Fitting an antibody to the strands of MtrB

The antibody in this tutorial covers a surface of the bacterial transcription attenuation protein MtrB that is made mostly of beta strands, with a few loop residues alongside. Hydrophobic and charged side chains lie close together there.

The target sequence is: MYTNSDFVVIKALEDGVNVIGLTRGADTRFHHSEKLDKGEVLIAQFTEHTSAIKVRGKAYIQTRHGVIESEGKK

The starting antibody Fv, with its heavy and light variable domains, is: VH: EVQLVQSGAEVKKPGESLKISCQAFGYNFLIRIIEWIRQMPGQGLEWIGLILPGFSITNYNENFKGQATLSADKSSSTAYLQWSSLKASDTAMYFCARIAGFRIRKSELDYWGQGTMVTVSS VL: DVVMTQTPLSLPVTPGEPASISCTSGQSLLDSDGNNYLHWYLQKPGQSPKLLIYKASNRASGVPDRFSGSGSGTDFTLKISRVEAEDVGVYFCSQSLKFPLTFGQGTKLEIK

Computed backbone of the complex, before any changes:
Amino acid sequence: MYTNSDFVVIKALEDGVNVIGLTRGADTRFHHSEKLDKGEVLIAQFTEHTSAIKVRGKAYIQTRHGVIESEGKK
Amino acid sequence: EVQLVQSGAEVKKPGESLKISCQAFGYNFLIRIIEWIRQMPGQGLEWIGLILPGFSITNYNENFKGQATLSADKSSSTAYLQWSSLKASDTAMYFCARIAGFRIRKSELDYWGQGTMVTVSS
Amino acid sequence: DVVMTQTPLSLPVTPGEPASISCTSGQSLLDSDGNNYLHWYLQKPGQSPKLLIYKASNRASGVPDRFSGSGSGTDFTLKISRVEAEDVGVYFCSQSLKFPLTFGQGTKLEIK
Repeated sequence: MYTNSDFVVIKALEDGVNVIGLTRGADTRFHHSEKLDKGEVLIAQFTEHTSAIKVRGKAYIQTRHGVIESEGKK
Repeated sequence: EVQLVQSGAEVKKPGESLKISCQAFGYNFLIRIIEWIRQMPGQGLEWIGLILPGFSITNYNENFKGQATLSADKSSSTAYLQWSSLKASDTAMYFCARIAGFRIRKSELDYWGQGTMVTVSS
Repeated sequence: DVVMTQTPLSLPVTPGEPASISCTSGQSLLDSDGNNYLHWYLQKPGQSPKLLIYKASNRASGVPDRFSGSGSGTDFTLKISRVEAEDVGVYFCSQSLKFPLTFGQGTKLEIK
């Protein structure tokens, strides 16, 4: 059974927002990254290879539990 | 395998409403945008709008705001296009299509439904 | 709206000969990420459109290598090195960079 509700929608609020997919476990492993410029929207799915998502930069992050705003760089 | 299956052809009169369906198979319906495109007889393709079913996020071609409504039923993996008041000029083949990527823009359409012919005649 | 203009609109071709279709956009489709968000679709008679080329030059899965795309910015070309009977249909270019998403008028490729 797929956990179809396990995704987030990320809207970049500034240029150069990085969305990083990670595999969390005994060792955290980097999988891939995406760069979003201001106004771009990414649909980010949690999978067996991406069990965590890190957002670096200012963004709105819509989840099934609500909206999260990430902080900008610095 | 990925497949989009649309409802059958419809014959309508001006002023009537329309609701056509697009059922998705073989992929995670909630995380892939469905776009709606129409093709009027002997003419090119016209973008109607898009929906992200998981959060019911929509974006419409301004020409169709107030007439077209996009929705989705998550439990049946089905997207819908509704049209509130049809005109003869709305006679067209209506397609649903899935984006290949995970961005609202900047993605190509990798799978298309078979089309739904809608004929509006007075 | 980004206007997409195709030429020619009608393209009769002798089998085995090359064909070329031009698509011009009213605005640059080259994004800051280095990609051109220009795509080509083929609609064979009686069928829905199918993806042929994405991001200007990438062949979709299952598309023969006789199809190639090129161009950047505002000017793009689809080439068929040797036209076959199965290539008959209407070719559309499309941009996905800006809303509303827009398509060219189509180029009808026919066998002479």

Residues are numbered sequentially along each chain, not by an antibody scheme. Antibody residues are marked heavy or light, and each design is compared with its parent, the best design so far. All structures and binding changes here come from computer prediction, not from laboratory measurement.

What happens when heavy L30R and I33L in CDR-H1 are combined with heavy L52Y in CDR-H2? Predicted binding is reduced, and the parent stays. In the parent, heavy Leu30 rests on target Asn4, while heavy Ile33 and Leu52 lie against target Ile43. The variant has no reliable pose, so its contacts cannot tell us which substitution is responsible.

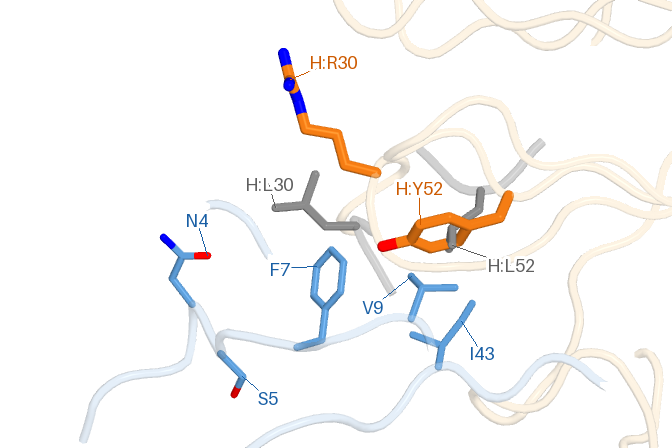
Heavy L52Y and L30R are shown near target Asn4, Phe7, Val9 and Ile43, with old side chains in gray, new ones in orange and target residues in blue. Each close-up shows one of several predicted models, with close polar atoms joined by dashes; the discussion ignores those that don't recur across predictions.

How does heavy L30E fare on its own? The calculation favors it, and it becomes the parent. Where leucine touched target Asn4, glutamate lies against target Phe7 and forms a salt bridge with target Arg64. It probably suits this spot because its carbon stem can cover part of the ring while its tip meets a positive charge.

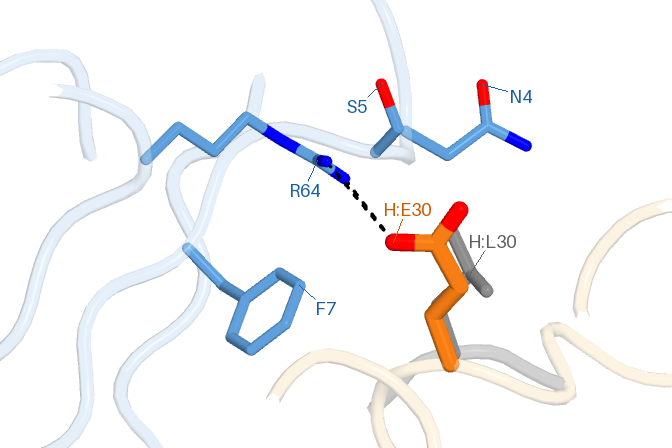
Heavy L30E is shown with target Asn4, Ser5, Phe7 and Arg64.

What does heavy I104R do in CDR-H3? It is expected to reduce affinity sharply and is dropped. Heavy Ile104 packs against target Val41, and their backbones share a hydrogen bond. With arginine, the model finds no dependable pose. A charged group is plausibly hard to accommodate against this hydrophobic strand residue.

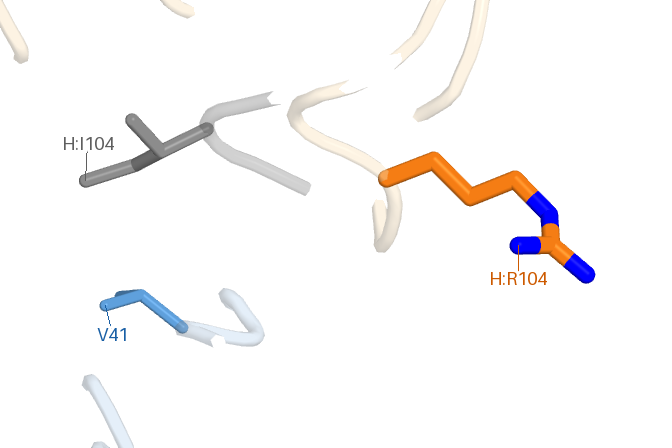
Heavy I104R is shown by target Val41, with the variant laid onto the parent's pose.

Next, what comes of heavy L52F together with heavy R105Q in CDR-H3? Predicted binding is improved, and both are carried forward. Heavy Phe52 keeps the leucine's contact with target Ile43 and extends to Phe7 and Val9. Heavy Arg105 only grazed target Glu40, whereas glutamine packs against it and hydrogen bonds to the target backbone at Gly39 and Val41. Heavy Lys106 also settles against Glu40. Either the broader ring or the new hydrogen bonds could account for the gain.

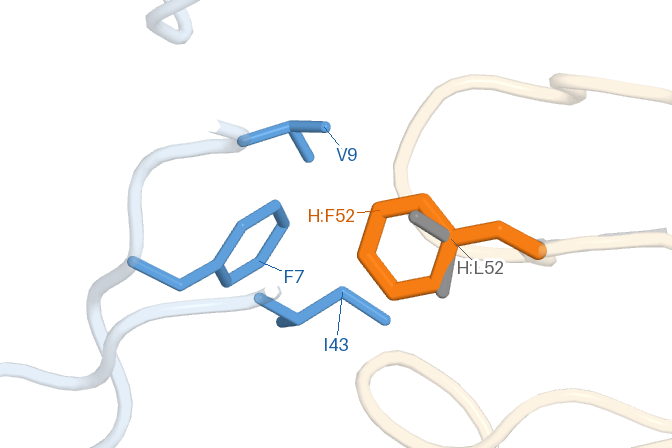
Heavy L52F is shown with target Phe7, Val9 and Ile43.

Where does pairing heavy N28I in CDR-H1 with heavy I104Y lead? The design scores below the parent and is set aside. Heavy Tyr104 retains the backbone bond and the packing at target Val41, and also reaches Val9 and Ile43. Heavy Ile28, however, gives up the asparagine's hydrogen bond to target Ser5 and makes no lasting contact. The cost may lie in that loss or in placing a hydroxyl among hydrophobic residues.

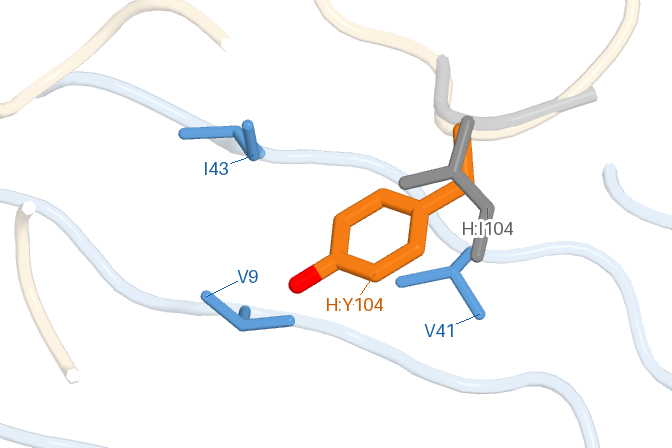
Heavy I104Y is shown with target Val9, Val41 and Ile43.

And heavy I104F alone? This substitution is expected to enhance affinity and joins the parent. Isoleucine packed only against target Val41, but phenylalanine spans Val9, Val41 and Ile43 with the backbone bond intact. A broad, nonpolar ring appears to suit this patch.

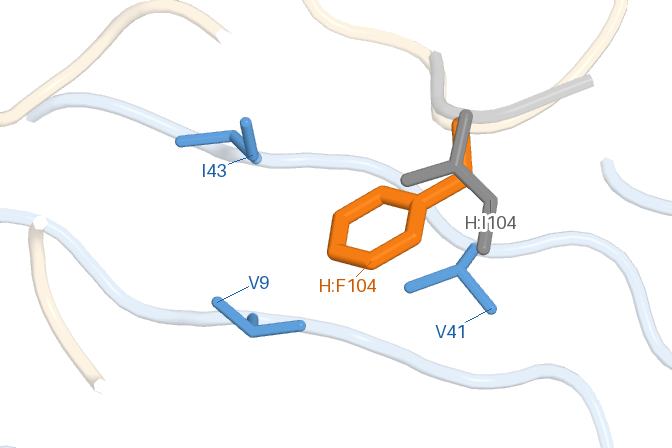
Heavy I104F is shown with target Val9, Val41 and Ile43.

What if CDR-H2 takes heavy F55M and I57F? The calculation strongly disfavors the pair, and neither is kept. Heavy Met55 still touches target Phe7, Val9, Gln62 and Thr63, but lacks the phenylalanine's contact with Arg64. Heavy Phe57 loses the isoleucine's hold on target Val9. Both positions cover less of the target, which probably explains the drop.

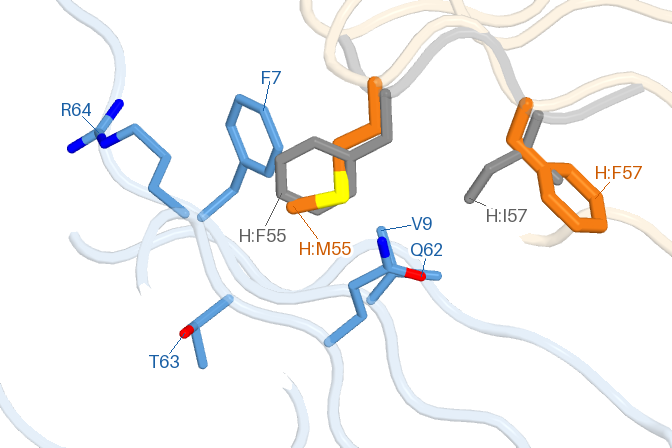
Heavy F55M and I57F are shown with target Phe7, Val9, Gln62, Thr63 and Arg64.

How does the design respond to heavy E30L and F104I, which restore the starting residues? Predicted binding is greatly reduced, so the parent stands. Heavy Leu30 only brushes target Phe7 and cannot form the salt bridge to Arg64. Heavy Ile104 holds target Val41 but no longer reaches Val9 or Ile43. Each reversal undoes an earlier gain.

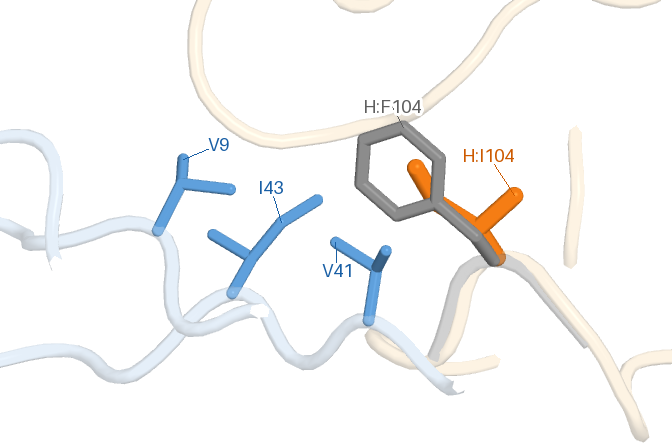
Heavy F104I is shown with target Val9, Val41 and Ile43.

What about heavy G54P in CDR-H2 with heavy F104I and K106Q in CDR-H3? This design scores far below the parent and is discarded. In the parent, heavy Gly54 skims target Phe7, heavy Phe104 covers the hydrophobic patch, and heavy Lys106 forms a salt bridge with target Glu40. The variant's pose is too uncertain to read. Proline's rigid backbone, the missing ring and the missing charge could each contribute.

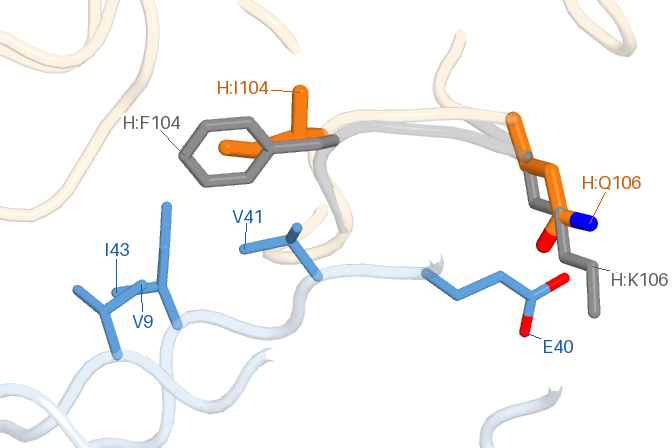
Heavy F104I and K106Q are shown with target Val9, Glu40, Val41 and Ile43.

What is the effect of heavy I33V, heavy I99A in CDR-H3 and light L101I in CDR-L3? The trio is favored by the calculation and becomes the parent. Heavy Val33 touches target Ile43 more faintly than isoleucine did, and the other two positions make no steady target contact before or after. Heavy Ile57 gains target Gln62, but heavy Phe102 loses its packing on Ile43, heavy Phe104 loses Val9, and light Ser32 loses its hydrogen bond to Asp37. These contacts do not explain the improvement.

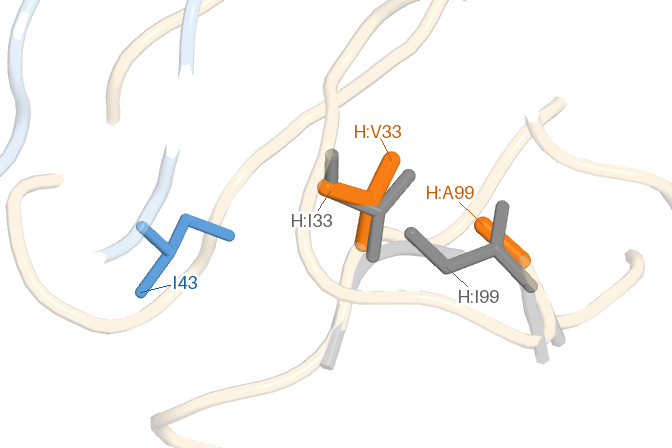
Heavy I33V and I99A are shown with target Ile43.

What follows from heavy F102Y in CDR-H3 with light D33S in CDR-L1? Predicted binding is essentially unchanged, and the parent is retained. Like phenylalanine, heavy Tyr102 bonds to the backbone of target Ile43 and rests on Gln45, and it adds packing against Ile43. Light residue 33 has no steady target contact in either form. Light Asp31 no longer sits near the like charges of target Asp37 and Glu40, but heavy Ile57 loses Gln62, so small effects may cancel.

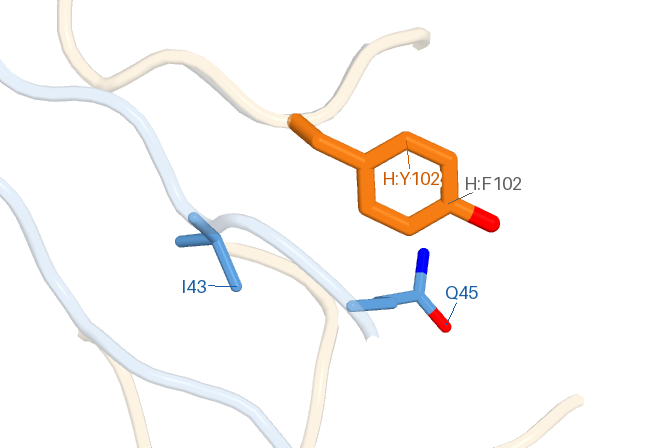
Heavy F102Y is shown with target Ile43 and Gln45.

What does heavy F104I do by itself in this parent? It is expected to reduce affinity greatly and is rejected. Isoleucine keeps the backbone bond and packing at target Val41 but loses the ring's contact with Ile43, and heavy Ile57 slips off Gln62. Contacts gained by heavy Ile31, heavy Phe102 and light Ser32 evidently do not compensate. With only one substitution, this design ties the loss to position 104.

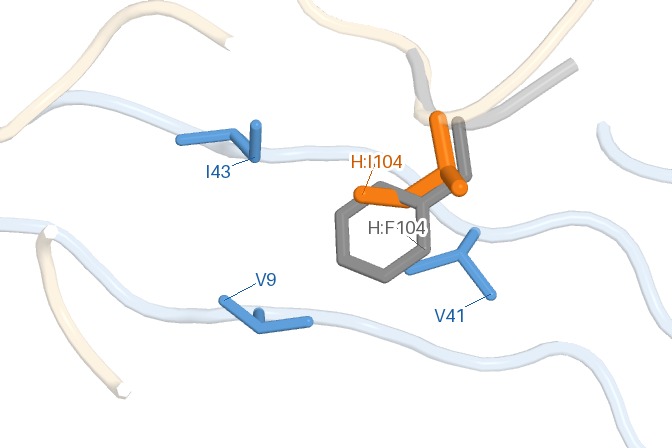
Heavy F104I is shown beside target Val9, Val41 and Ile43.

Suppose heavy F102Y is paired with heavy E108Y, also in CDR-H3? The design scores about level with the parent, which stays. Heavy Tyr102 again keeps the phenylalanine's contacts and adds packing on target Ile43. Neither glutamate nor tyrosine at heavy 108 steadily engages the target.

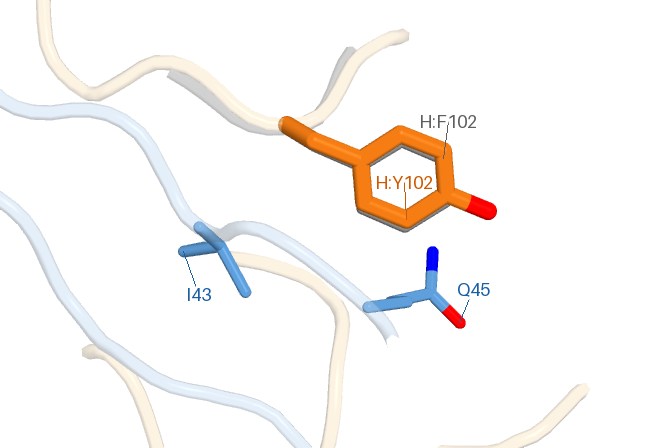
Heavy F102Y is shown beside target Ile43 and Gln45.

How do heavy E30M and F52W turn out? Predicted binding falls steeply, and both are dropped. Heavy Met30 still lies on target Phe7 but has no charge to pair with Arg64. Heavy Trp52 touches target Phe7, Val9 and Ile43, just as phenylalanine did, while heavy Phe55 loses Phe7 and heavy Phe102 loses Gln45. The missing salt bridge, crowding by the larger ring, or both may be responsible.

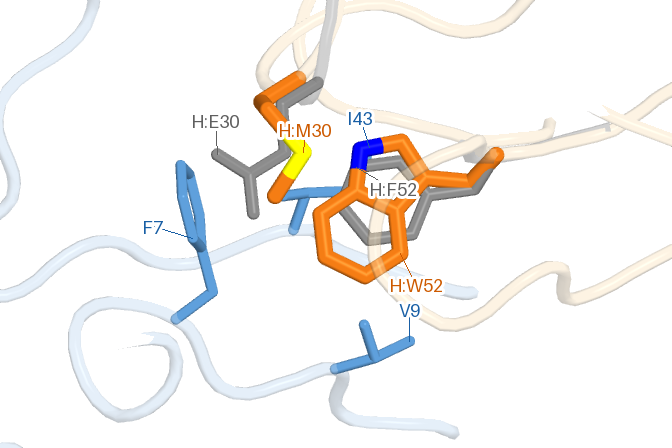
Heavy F52W and E30M are shown with target Phe7, Val9 and Ile43, with the parent laid onto the new pose.

What happens when light K98E in CDR-L3 accompanies heavy F102Y and E108Y? The calculation shows no clear preference, so the parent remains. Heavy Tyr102 adds the same packing on target Ile43, while heavy 108 and light 98 have no steady target contact before or after. That may be why even a charge reversal passes with little effect.

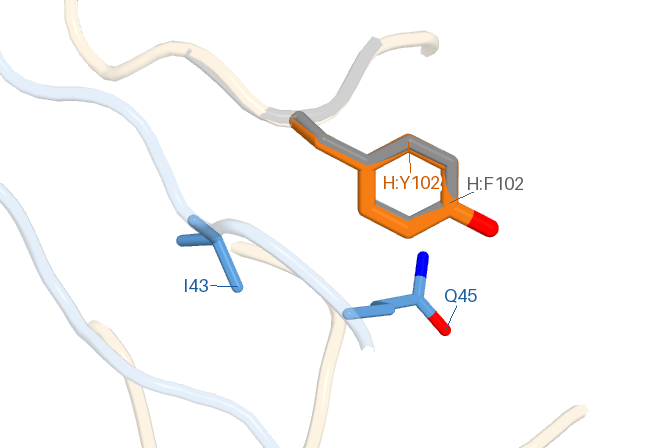
Heavy F102Y is drawn with target Ile43 and Gln45.

What results from heavy G54F with heavy R103N in CDR-H3? The pair is strongly disfavored by the calculation and is not kept. Heavy Arg103 forms salt bridges with target Glu34 and Glu40 and hydrogen bonds to the backbone of Lys35. The short, neutral asparagine merely grazes target Leu36, Glu40, Val41 and Leu42. Heavy Phe54 packs against target Phe7 and Arg64, while heavy Glu30 loses both, suggesting that the ring displaces it. Either disruption could be costly.

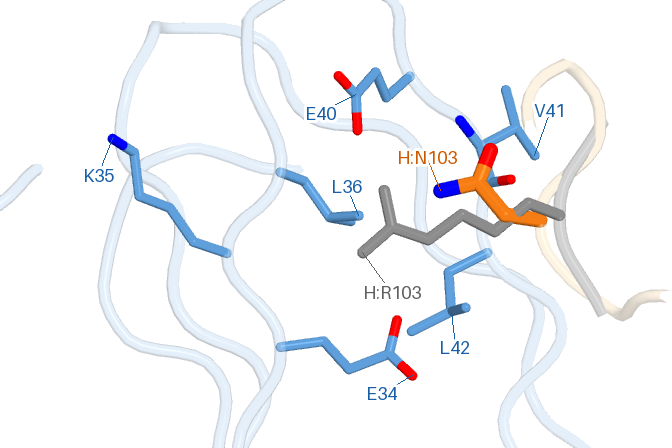
Heavy R103N is shown with target Glu34, Lys35, Leu36, Glu40, Val41 and Leu42.

The best design carries heavy L30E, I33V, L52F, I99A, I104F and R105Q, plus light L101I. Its predicted binding is far better than that of the start, and its interface is modelled with confidence.

Its sequence is: VH: EVQLVQSGAEVKKPGESLKISCQAFGYNFEIRVIEWIRQMPGQGLEWIGLIFPGFSITNYNENFKGQATLSADKSSSTAYLQWSSLKASDTAMYFCARAAGFRFQKSELDYWGQGTMVTVSS VL: DVVMTQTPLSLPVTPGEPASISCTSGQSLLDSDGNNYLHWYLQKPGQSPKLLIYKASNRASGVPDRFSGSGSGTDFTLKISRVEAEDVGVYFCSQSLKFPITFGQGTKLEIK

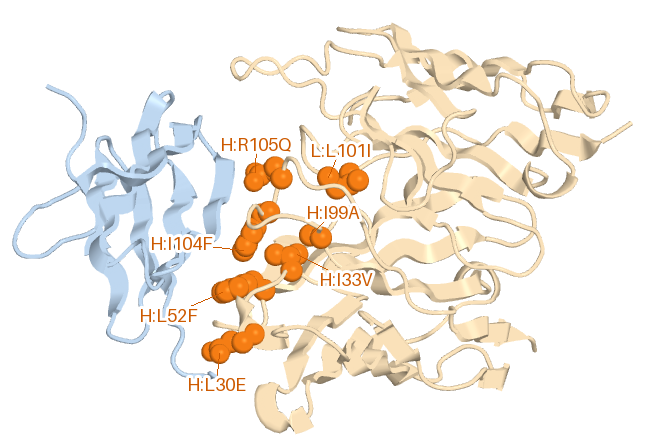
The whole final complex is shown with the target in pale blue, the antibody in pale orange and side chains that differ from the start as orange spheres.

For this target, the predictions favor nonpolar rings over the hydrophobic strands, with complementary charges on either side. The clearest evidence, from single substitutions, supports phenylalanine at heavy 104 over target Val41 and Ile43, and glutamate at heavy 30 beside target Arg64. Designs with several substitutions also support heavy Phe52, Phe55 and Ile57 around target Phe7 and Val9, and heavy Arg103 and Lys106 facing the acidic patch of target Glu34 and Glu40. CDR-H3 pairs with the target backbone through heavy residues 102 and 104 and through Gln105, and either phenylalanine or tyrosine seems acceptable at heavy 102.

The predictions argue against arginine or isoleucine at heavy 104. Less certainly, since these changes come with others, they argue against losing the charge at heavy 30, 103 or 106, enlarging heavy 52 to tryptophan, replacing heavy Gly54, or disturbing heavy Phe55 and Ile57.